Interviewer: The target is the arginine repressor from Bacillota: MKAKRHDMISKLIASENVETQEELAGKLREQGFSVTQATVSRDIKELRLIKVLTPEGRYRYATVEKAEADLQERFIRMFSNCVLSVTSAGNLIVIKTIAGSANAAAEAVDTLKWPDILGSIAGDNTIFIAVRDAKSVGDIIKKFQKMLK

The starting minibinder is: MSEKEVKKSIKTIIAYVKDIKNAIPFDSKDLNDLIELLKQAYDKATQKTLRRAAKVARKIKNSDDYSYEDKIVTRKIIISLYLILFDLIKAAQ

Folding the sequences together gives this model.
Amino acid sequence: MKAKRHDMISKLIASENVETQEELAGKLREQGFSVTQATVSRDIKELRLIKVLTPEGRYRYATVEKAEADLQERFIRMFSNCVLSVTSAGNLIVIKTIAGSANAAAEAVDTLKWPDILGSIAGDNTIFIAVRDAKSVGDIIKKFQKMLK
Amino acid sequence: MSEKEVKKSIKTIIAYVKDIKNAIPFDSKDLNDLIELLKQAYDKATQKTLRRAAKVARKIKNSDDYSYEDKIVTRKIIISLYLILFDLIKAAQ
């Protein structure tokens, strides 16, 4: 019963802009679930649902996982807006950015969580990225190049 | 982005910051500072004000005082601020 209710919640928030607990409870009742506000409140915490603001100015529930996926897509766009070149020297990848924007590109790199990237340092217009294995550098540069286009 | 679109985007960001502020059990100077900077940007979006707002938002992202969920929202704020900033930079070209 709980697993079926959680599955329905996931379907509802994926397909609809569910804005409030009351709305979610009502939609669950329409689907045949007998729920109280307290039950729905616990479900929201257990499923790690957060409210996000849509571009239309309305709130909707989303999972943390979905919000993270949407963030990655937005960071790729940010990266393409500020990066001028991607080059390498041994285990280092060197990214040049427009003036004052290295921190924006570095935020994008941090969200990727690529295991071969050990870390990065950003100045004003340059990022140095430390790569674990020099053999991986070519593939990582190809991934960055795809993000630029 | 038109001035109208920029104002709408900043208003959305302010709403996210207020949601975090309302959810935490403490008074945060950084969230208050961020709201003030965003109000300034709403009145007139400048590169300086947007960079300052992004700096405060990064400070919040890096703080241990906030939940993982609040930090996801904060990263969303950071992206939105930088996208507005780059639009301003392109418009100045």
């Amino acid at each position: 019963m709980k697993a079926k209710r959680h599955d329905m919640i996931s379907k509802l928030i994926a397909s609809e802009n569910v804005e409030t607990q009351e709305e979610l409870a009502g939609k669950l009742r329409e689907q045949g679930f007998s729920v109280t506000q307290a039950t729905v409140s616990r479900d929201i915490k257990e499923l790690r649902l957060i409210k996000v603001l849509t571009p239309e100015g309305r709130y909707r529930y989303a999972t943390v996982e979905k919000a993270e996926a949407d963030l990655q897509e937005r960071f790729i766009r940010m990266f393409s807006n500020c990066v001028l070149s991607v080059t390498s020297a041994g285990n280092l990848i060197v990214i040049k950015t427009i003036a004052g924007s290295a921190n924006a590109a570095a935020e994008a790199v941090d969200t990727l969580k690529w295991p071969d990237i050990l870390g990065s340092i950003a100045g004003d217009n340059t990022i140095f990225i430390a790569v674990r294995d020099a053999k991986s550098v070519g593939d990582i540069i190809k991934k960055f190049q795809k993000m630029l286009k | 982005m038109s001035e109208k679109e920029v104002k709408k985007s900043i208003k959305t960001i302010i709403a996210y910051v207020k949601d975090i502020k309302n959810a935490i059990p403490f008074d945060s100077k950084d969230l208050n500072d961020l709201i003030e900077l965003l109000k300034q940007a709403y009145d007139k979006a400048t590169q300086k004000t947007l960079r300052r707002a992004a700096k405060v938002a990064r400070k919040i992202k890096n703080s241990d005082d906030y939940s993982y969920e609040d930090k996801i929202v904060t990263r969303k704020i950071i992206i939105s601020l930088y996208l507005i900033l780059f639009d301003l930079i392109k418009a100045a070209q």

Designer: All structures and outcomes here are computed by a structural model, so they are plausible but unconfirmed by measurement.

Interviewer: Binder Ala15, in helix 1, grazes target Tyr59. What does A15W do?

Designer: It is predicted to be tolerated. Tryptophan rests against Tyr59, apparently adding little, so the parent sequence, our best so far, stays unchanged.

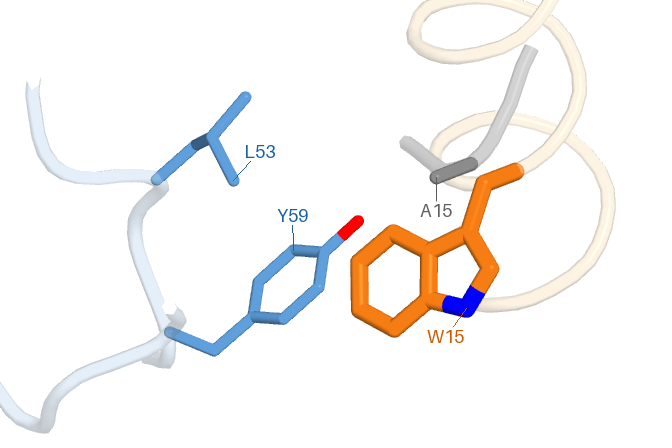
A15W beside target Leu53 and Tyr59, with the old side chain gray, the new one orange and target residues blue. Only one of the repeated predictions is pictured each time, with dashes for its possible hydrogen bonds; a bond that most other predictions lack is treated as absent in the text.

Interviewer: Binder Glu69, in helix 4, forms a salt bridge with target Arg48 and touches Ile50 and Val64. What about E69W?

Designer: That is predicted to destabilize the complex. Tryptophan touches all three plus target Leu49, but this probably cannot repay the lost charge pair.

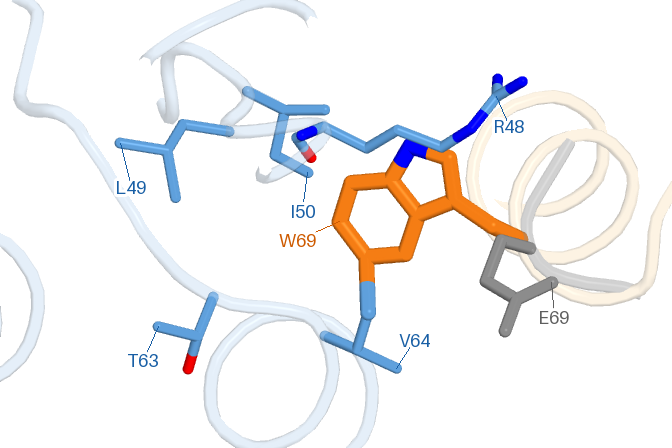
E69W among target Arg48, Leu49, Ile50 and Val64.

Interviewer: And K8E? Binder Lys8 hydrogen-bonds to the backbone of target Pro55.

Designer: The replacement is predicted to be neutral and is not kept. Glutamate finds no lasting contact, suggesting that bond is dispensable.

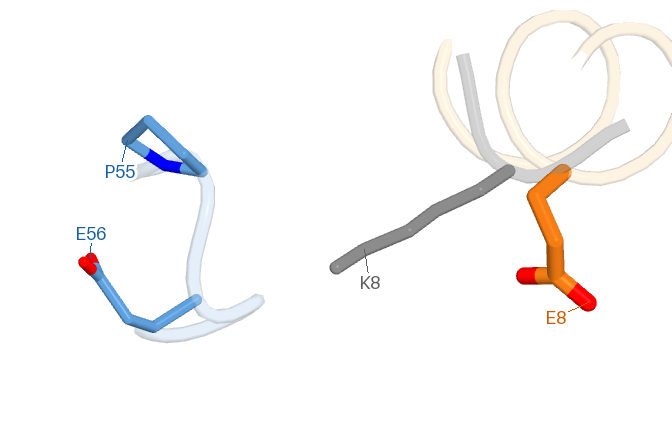
K8E near target Pro55 and Glu56.

Interviewer: One mutant combines K8A, R51E, Y82I and L83A. Besides the Lys8 bond, binder Arg51 bonds to the backbone of target Gly100, Tyr82 touches target Met78 and Ala104, and Leu83 touches that same methionine.

Designer: It is predicted to be severely damaging, and the binder cannot be placed reliably. Lost hydrogen bonds and reduced packing may both contribute, but no replacement can be singled out.

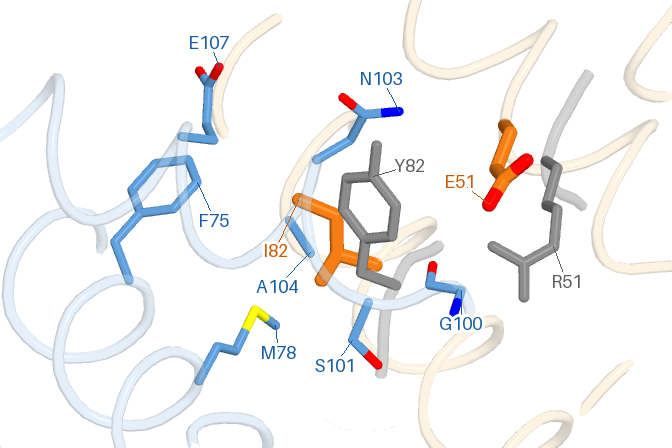
Y82I and R51E with target Met78, Gly100 and Ala104.

Interviewer: What about Y82L alone, changing the ring against target Met78 and Ala104?

Designer: This is predicted to destabilize the complex greatly, leaving no dependable arrangement. Leucine probably lacks the reach and flat surface to span those two helical residues.

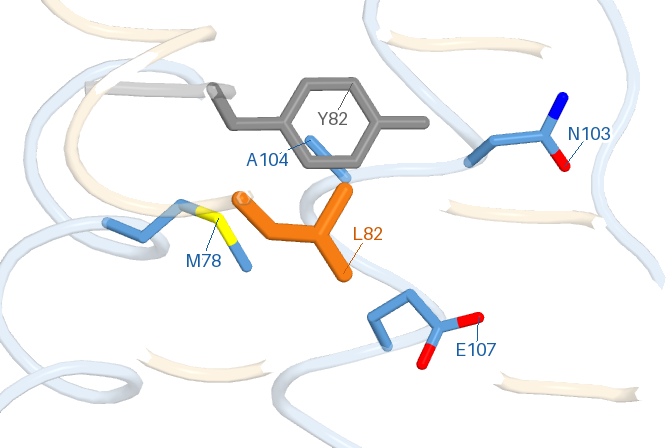
Y82L facing target Met78, Asn103, Ala104 and Glu107.

Interviewer: Take K8R, A15K, Y16L and Y68K. Binder Lys8 and Ala15 meet target Pro55 and Tyr59. Binder Tyr16 touches target Val52 and bonds to the Leu53 backbone, while binder Tyr68 touches target Val64 and bonds to Glu68.

Designer: Together they are predicted to be tolerated, without gain. Leu16 meets target Lys51 and Tyr59, and Lys68 pairs with target Glu68, but Arg8 approaches the target's positive Arg58. Gains and losses may cancel.

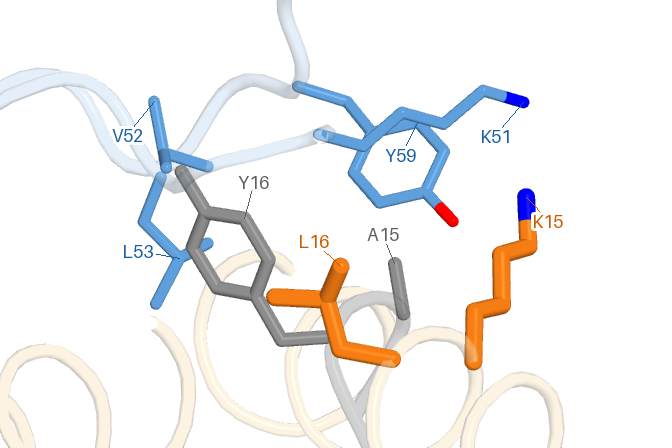
Y16L and A15K beside target Lys51, Val52, Leu53 and Tyr59.

Interviewer: Binder Ile72 lies against target Val64 and Glu68. How does I72K fare?

Designer: It is predicted to be very damaging, with no trustworthy placement. Despite the nearby glutamate, this spot seems to need nonpolar packing against the valine.

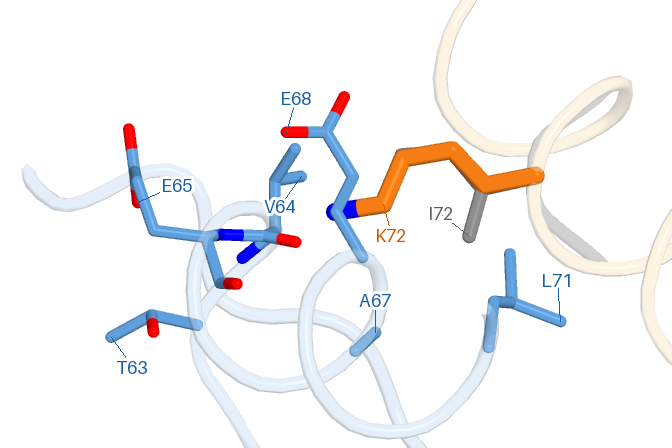
I72K near target Val64, Glu68 and Leu71.

Interviewer: And A15V, V73L, I79D and Y82E? Binder Ala15 and Val73 graze target Tyr59 and Ile50, respectively. Ile79 touches target Arg74 and Phe75, and Tyr82 covers target Met78 and Ala104.

Designer: This mutant is predicted to destabilize the complex severely, and its contacts are uncertain. Burying two carboxylates against largely nonpolar surface is a plausible cause, though the replacements are not separated.

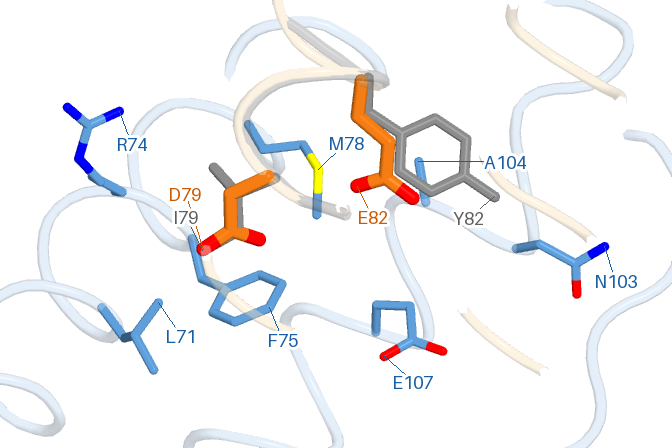
I79D and Y82E opposite target Arg74, Phe75, Met78 and Ala104.

Interviewer: In helix 3, binder Lys61 forms a salt bridge with target Glu107. What does K61R change?

Designer: It is predicted to leave stability about the same. Arginine keeps the bridge, so either positive side chain seems adequate. Lysine stays.

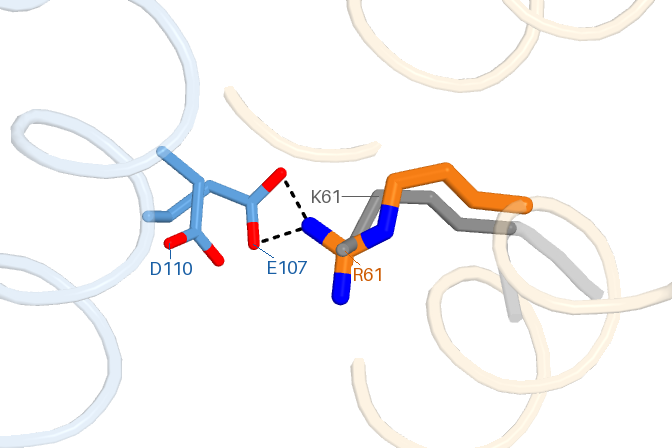
K61R beside target Glu107 and Asp110.

Interviewer: Binder Phe86, in helix 4, touches target Met78, Asn81, Cys82, Ile98, Ser101 and Ala104. What about F86L?

Designer: It is predicted to stabilize the complex greatly and enters the parent sequence. Leucine retains only Met78 and Cys82, while binder Tyr82 gains target Asn103 and Glu107, and binder Ile89 reaches target Gly100. The smaller side chain may let the helix settle better.

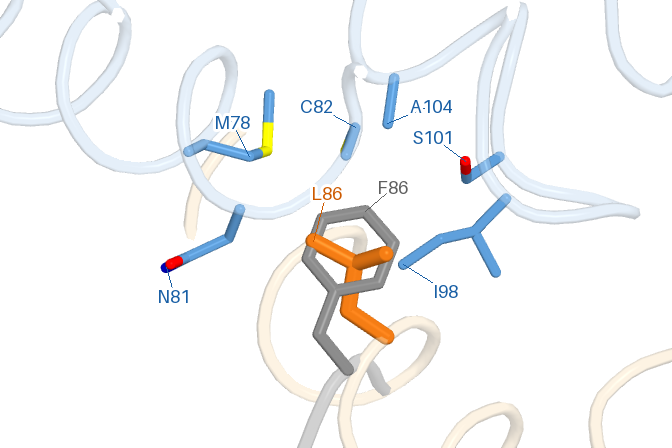
F86L among target Met78, Cys82, Ile98 and Ala104.

Interviewer: Binder Ile79 now touches target Arg74, Phe75 and Met78. And I79L?

Designer: That is predicted to be advantageous and is carried forward. The partners are unchanged, so contacts alone do not explain it. Leucine's shape or greater helix preference may help.

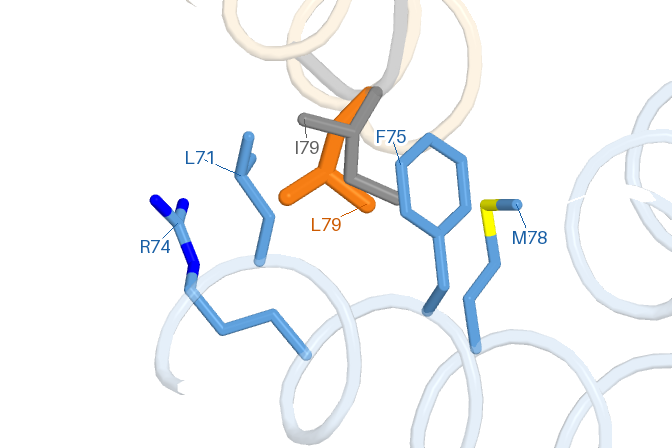
I79L against target Arg74, Phe75 and Met78.

Interviewer: What about K8R alone, with binder Lys8 now just brushing target Pro55?

Designer: It is predicted to be neutral and is left out. Arginine holds no persistent contact, which probably explains the indifference.

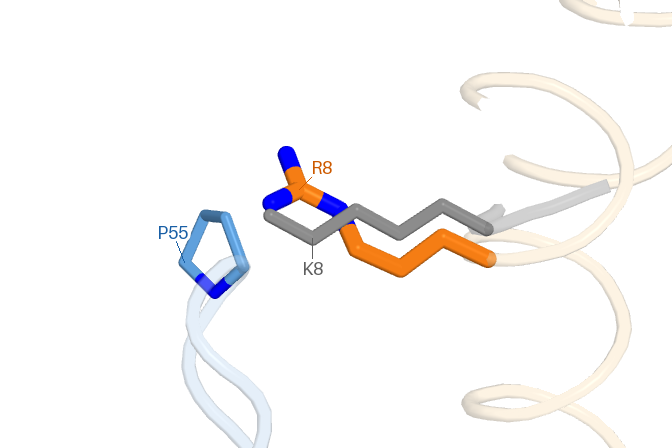
K8R near target Pro55.

Interviewer: Binder Asp19, in helix 1, hydrogen-bonds to target Tyr59. What happens with D19I?

Designer: Isoleucine is predicted to be highly damaging, and the binder's position becomes uncertain. It cannot form that bond, so this site may need a polar group.

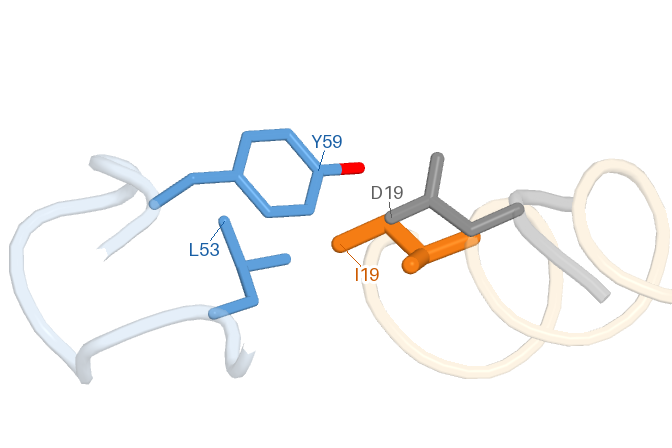
D19I beside target Leu53 and Tyr59.

Interviewer: And I78H, where binder Ile78 leans on target Glu107?

Designer: It is predicted to destabilize the complex sharply, with no reliable geometry. A polar ring probably fits poorly where isoleucine can pack along the glutamate's carbon chain.

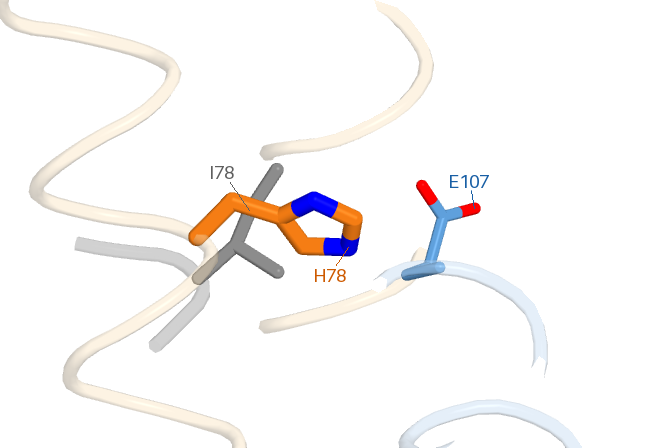
I78H next to target Glu107.

Interviewer: Consider I13M, Y16L, A54L and L83F. Binder Ile13 and Ala54 lack stable target contacts, Tyr16 touches and bonds to target Leu53, and Leu83 touches target Met78.

Designer: The combination is predicted to be damaging. Met13 reaches target Leu53, Leu16 meets target Lys51, Leu53 and Tyr59, and Phe83 meets target Arg74, Arg77 and Met78. However, binder Asp19, Lys61 and Leu86 lose target Tyr59, Asp110 and Met78, respectively. The added bulk may shift the binder.

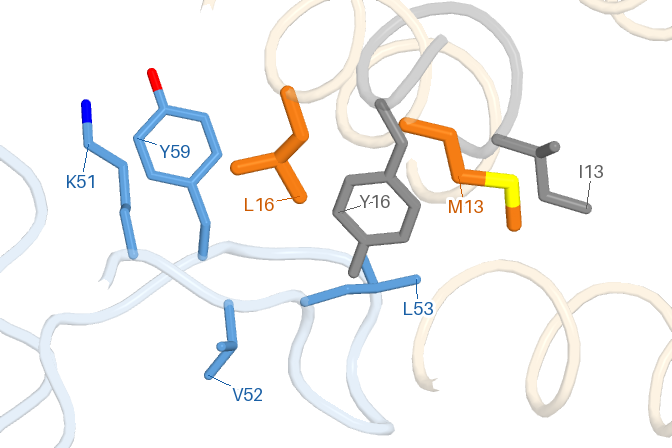
Y16L and I13M by target Lys51, Leu53 and Tyr59.

Interviewer: In the current parent sequence, Lys61 pairs with both target Glu107 and Asp110. How does K61R fare here?

Designer: It is predicted to be tolerated but is not adopted. Arginine bridges only to Glu107, which apparently suffices.

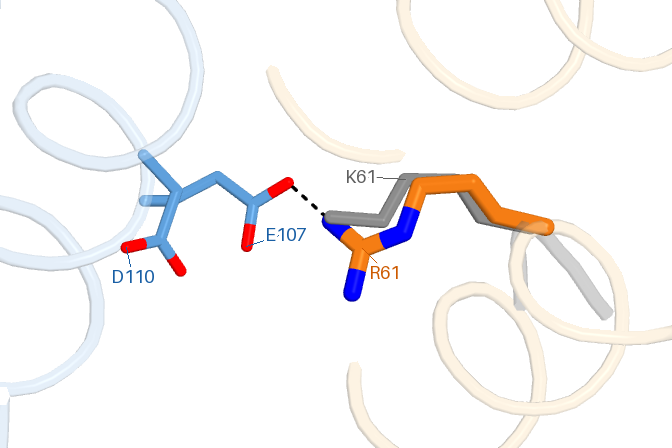
K61R with target Glu107 and Asp110.

Interviewer: What about K8R, I13A, Y16L and K76S? Binder Lys8 grazes target Pro55, Ile13 has no regular partner, and Tyr16 bonds to target Leu53. Binder Lys76 touches target Leu71, close to Arg74.

Designer: This mutant is predicted to stabilize the complex and becomes the parent sequence. Arg8 bonds to the backbone of target Glu56, though near Arg58. Ala13 brushes target Leu53, and Leu16 covers target Lys51, Leu53 and Tyr59. Ser76 keeps target Leu71 and bonds to the Leu53 backbone. Smaller side chains and less repulsion from target Arg74 may allow a closer fit, but the credit belongs to the group.

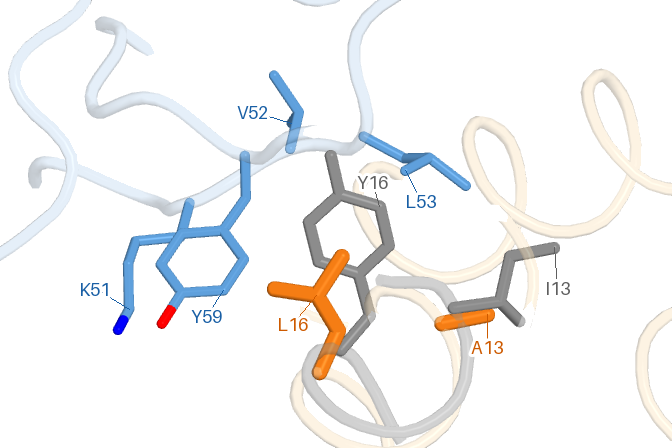
Y16L and I13A by target Lys51, Leu53 and Tyr59.

Interviewer: Binder Arg52, in helix 3, has no consistent target contact. What does R52K do?

Designer: It is predicted to be severely damaging, and no clear placement emerges. The interface contacts do not explain this.

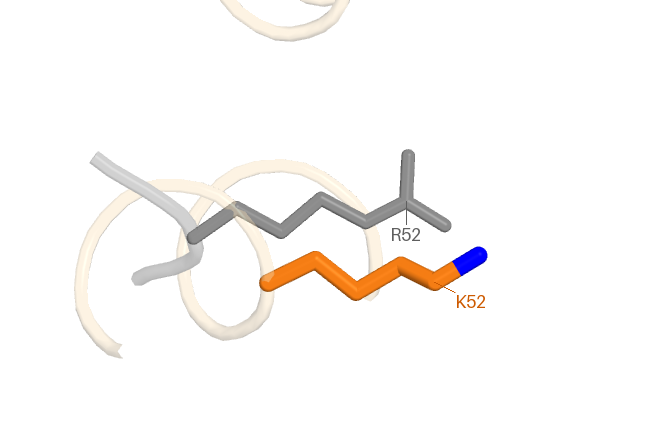
R52K, with no target residue close enough to show.

Interviewer: Which design comes out best overall?

Designer: The one carrying K8R, I13A, Y16L, K76S, I79L and F86L, predicted to form a far more stable complex than the start: MSEKEVKRSIKTAIALVKDIKNAIPFDSKDLNDLIELLKQAYDKATQKTLRRAAKVARKIKNSDDYSYEDKIVTRSIILSLYLILLDLIKAAQ

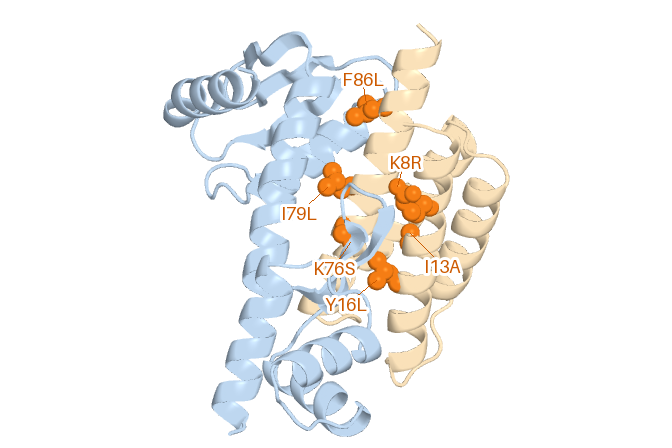
The final complex, with the target pale blue, the binder pale orange and side chains that differ from the start as orange spheres.

Interviewer: What does this target want from a binder?

Designer: The predictions favor a well-fitted, largely nonpolar face on binder helix 4. That means Ile72 against target Val64, Ile78 along target Glu107, and Leu79, Tyr82, Leu83 and Leu86 around target Met78. Position 82 does better with tyrosine than leucine, whereas 86 prefers leucine to phenylalanine.

Around that face, they favor complementary polar groups: a positive residue at binder 61 for target Glu107, Glu69 rather than tryptophan, and Asp19, which ends up paired with target Lys51. Binder Arg8, Ala13, Leu16 and Ser76 are favored as a set, facing the target's strands and their connecting loop alongside binder Thr12.

They argue against putting charges into the nonpolar face, adding bulk merely to gain contacts, and assuming that a residue without target contacts, such as binder Arg52, is free to change.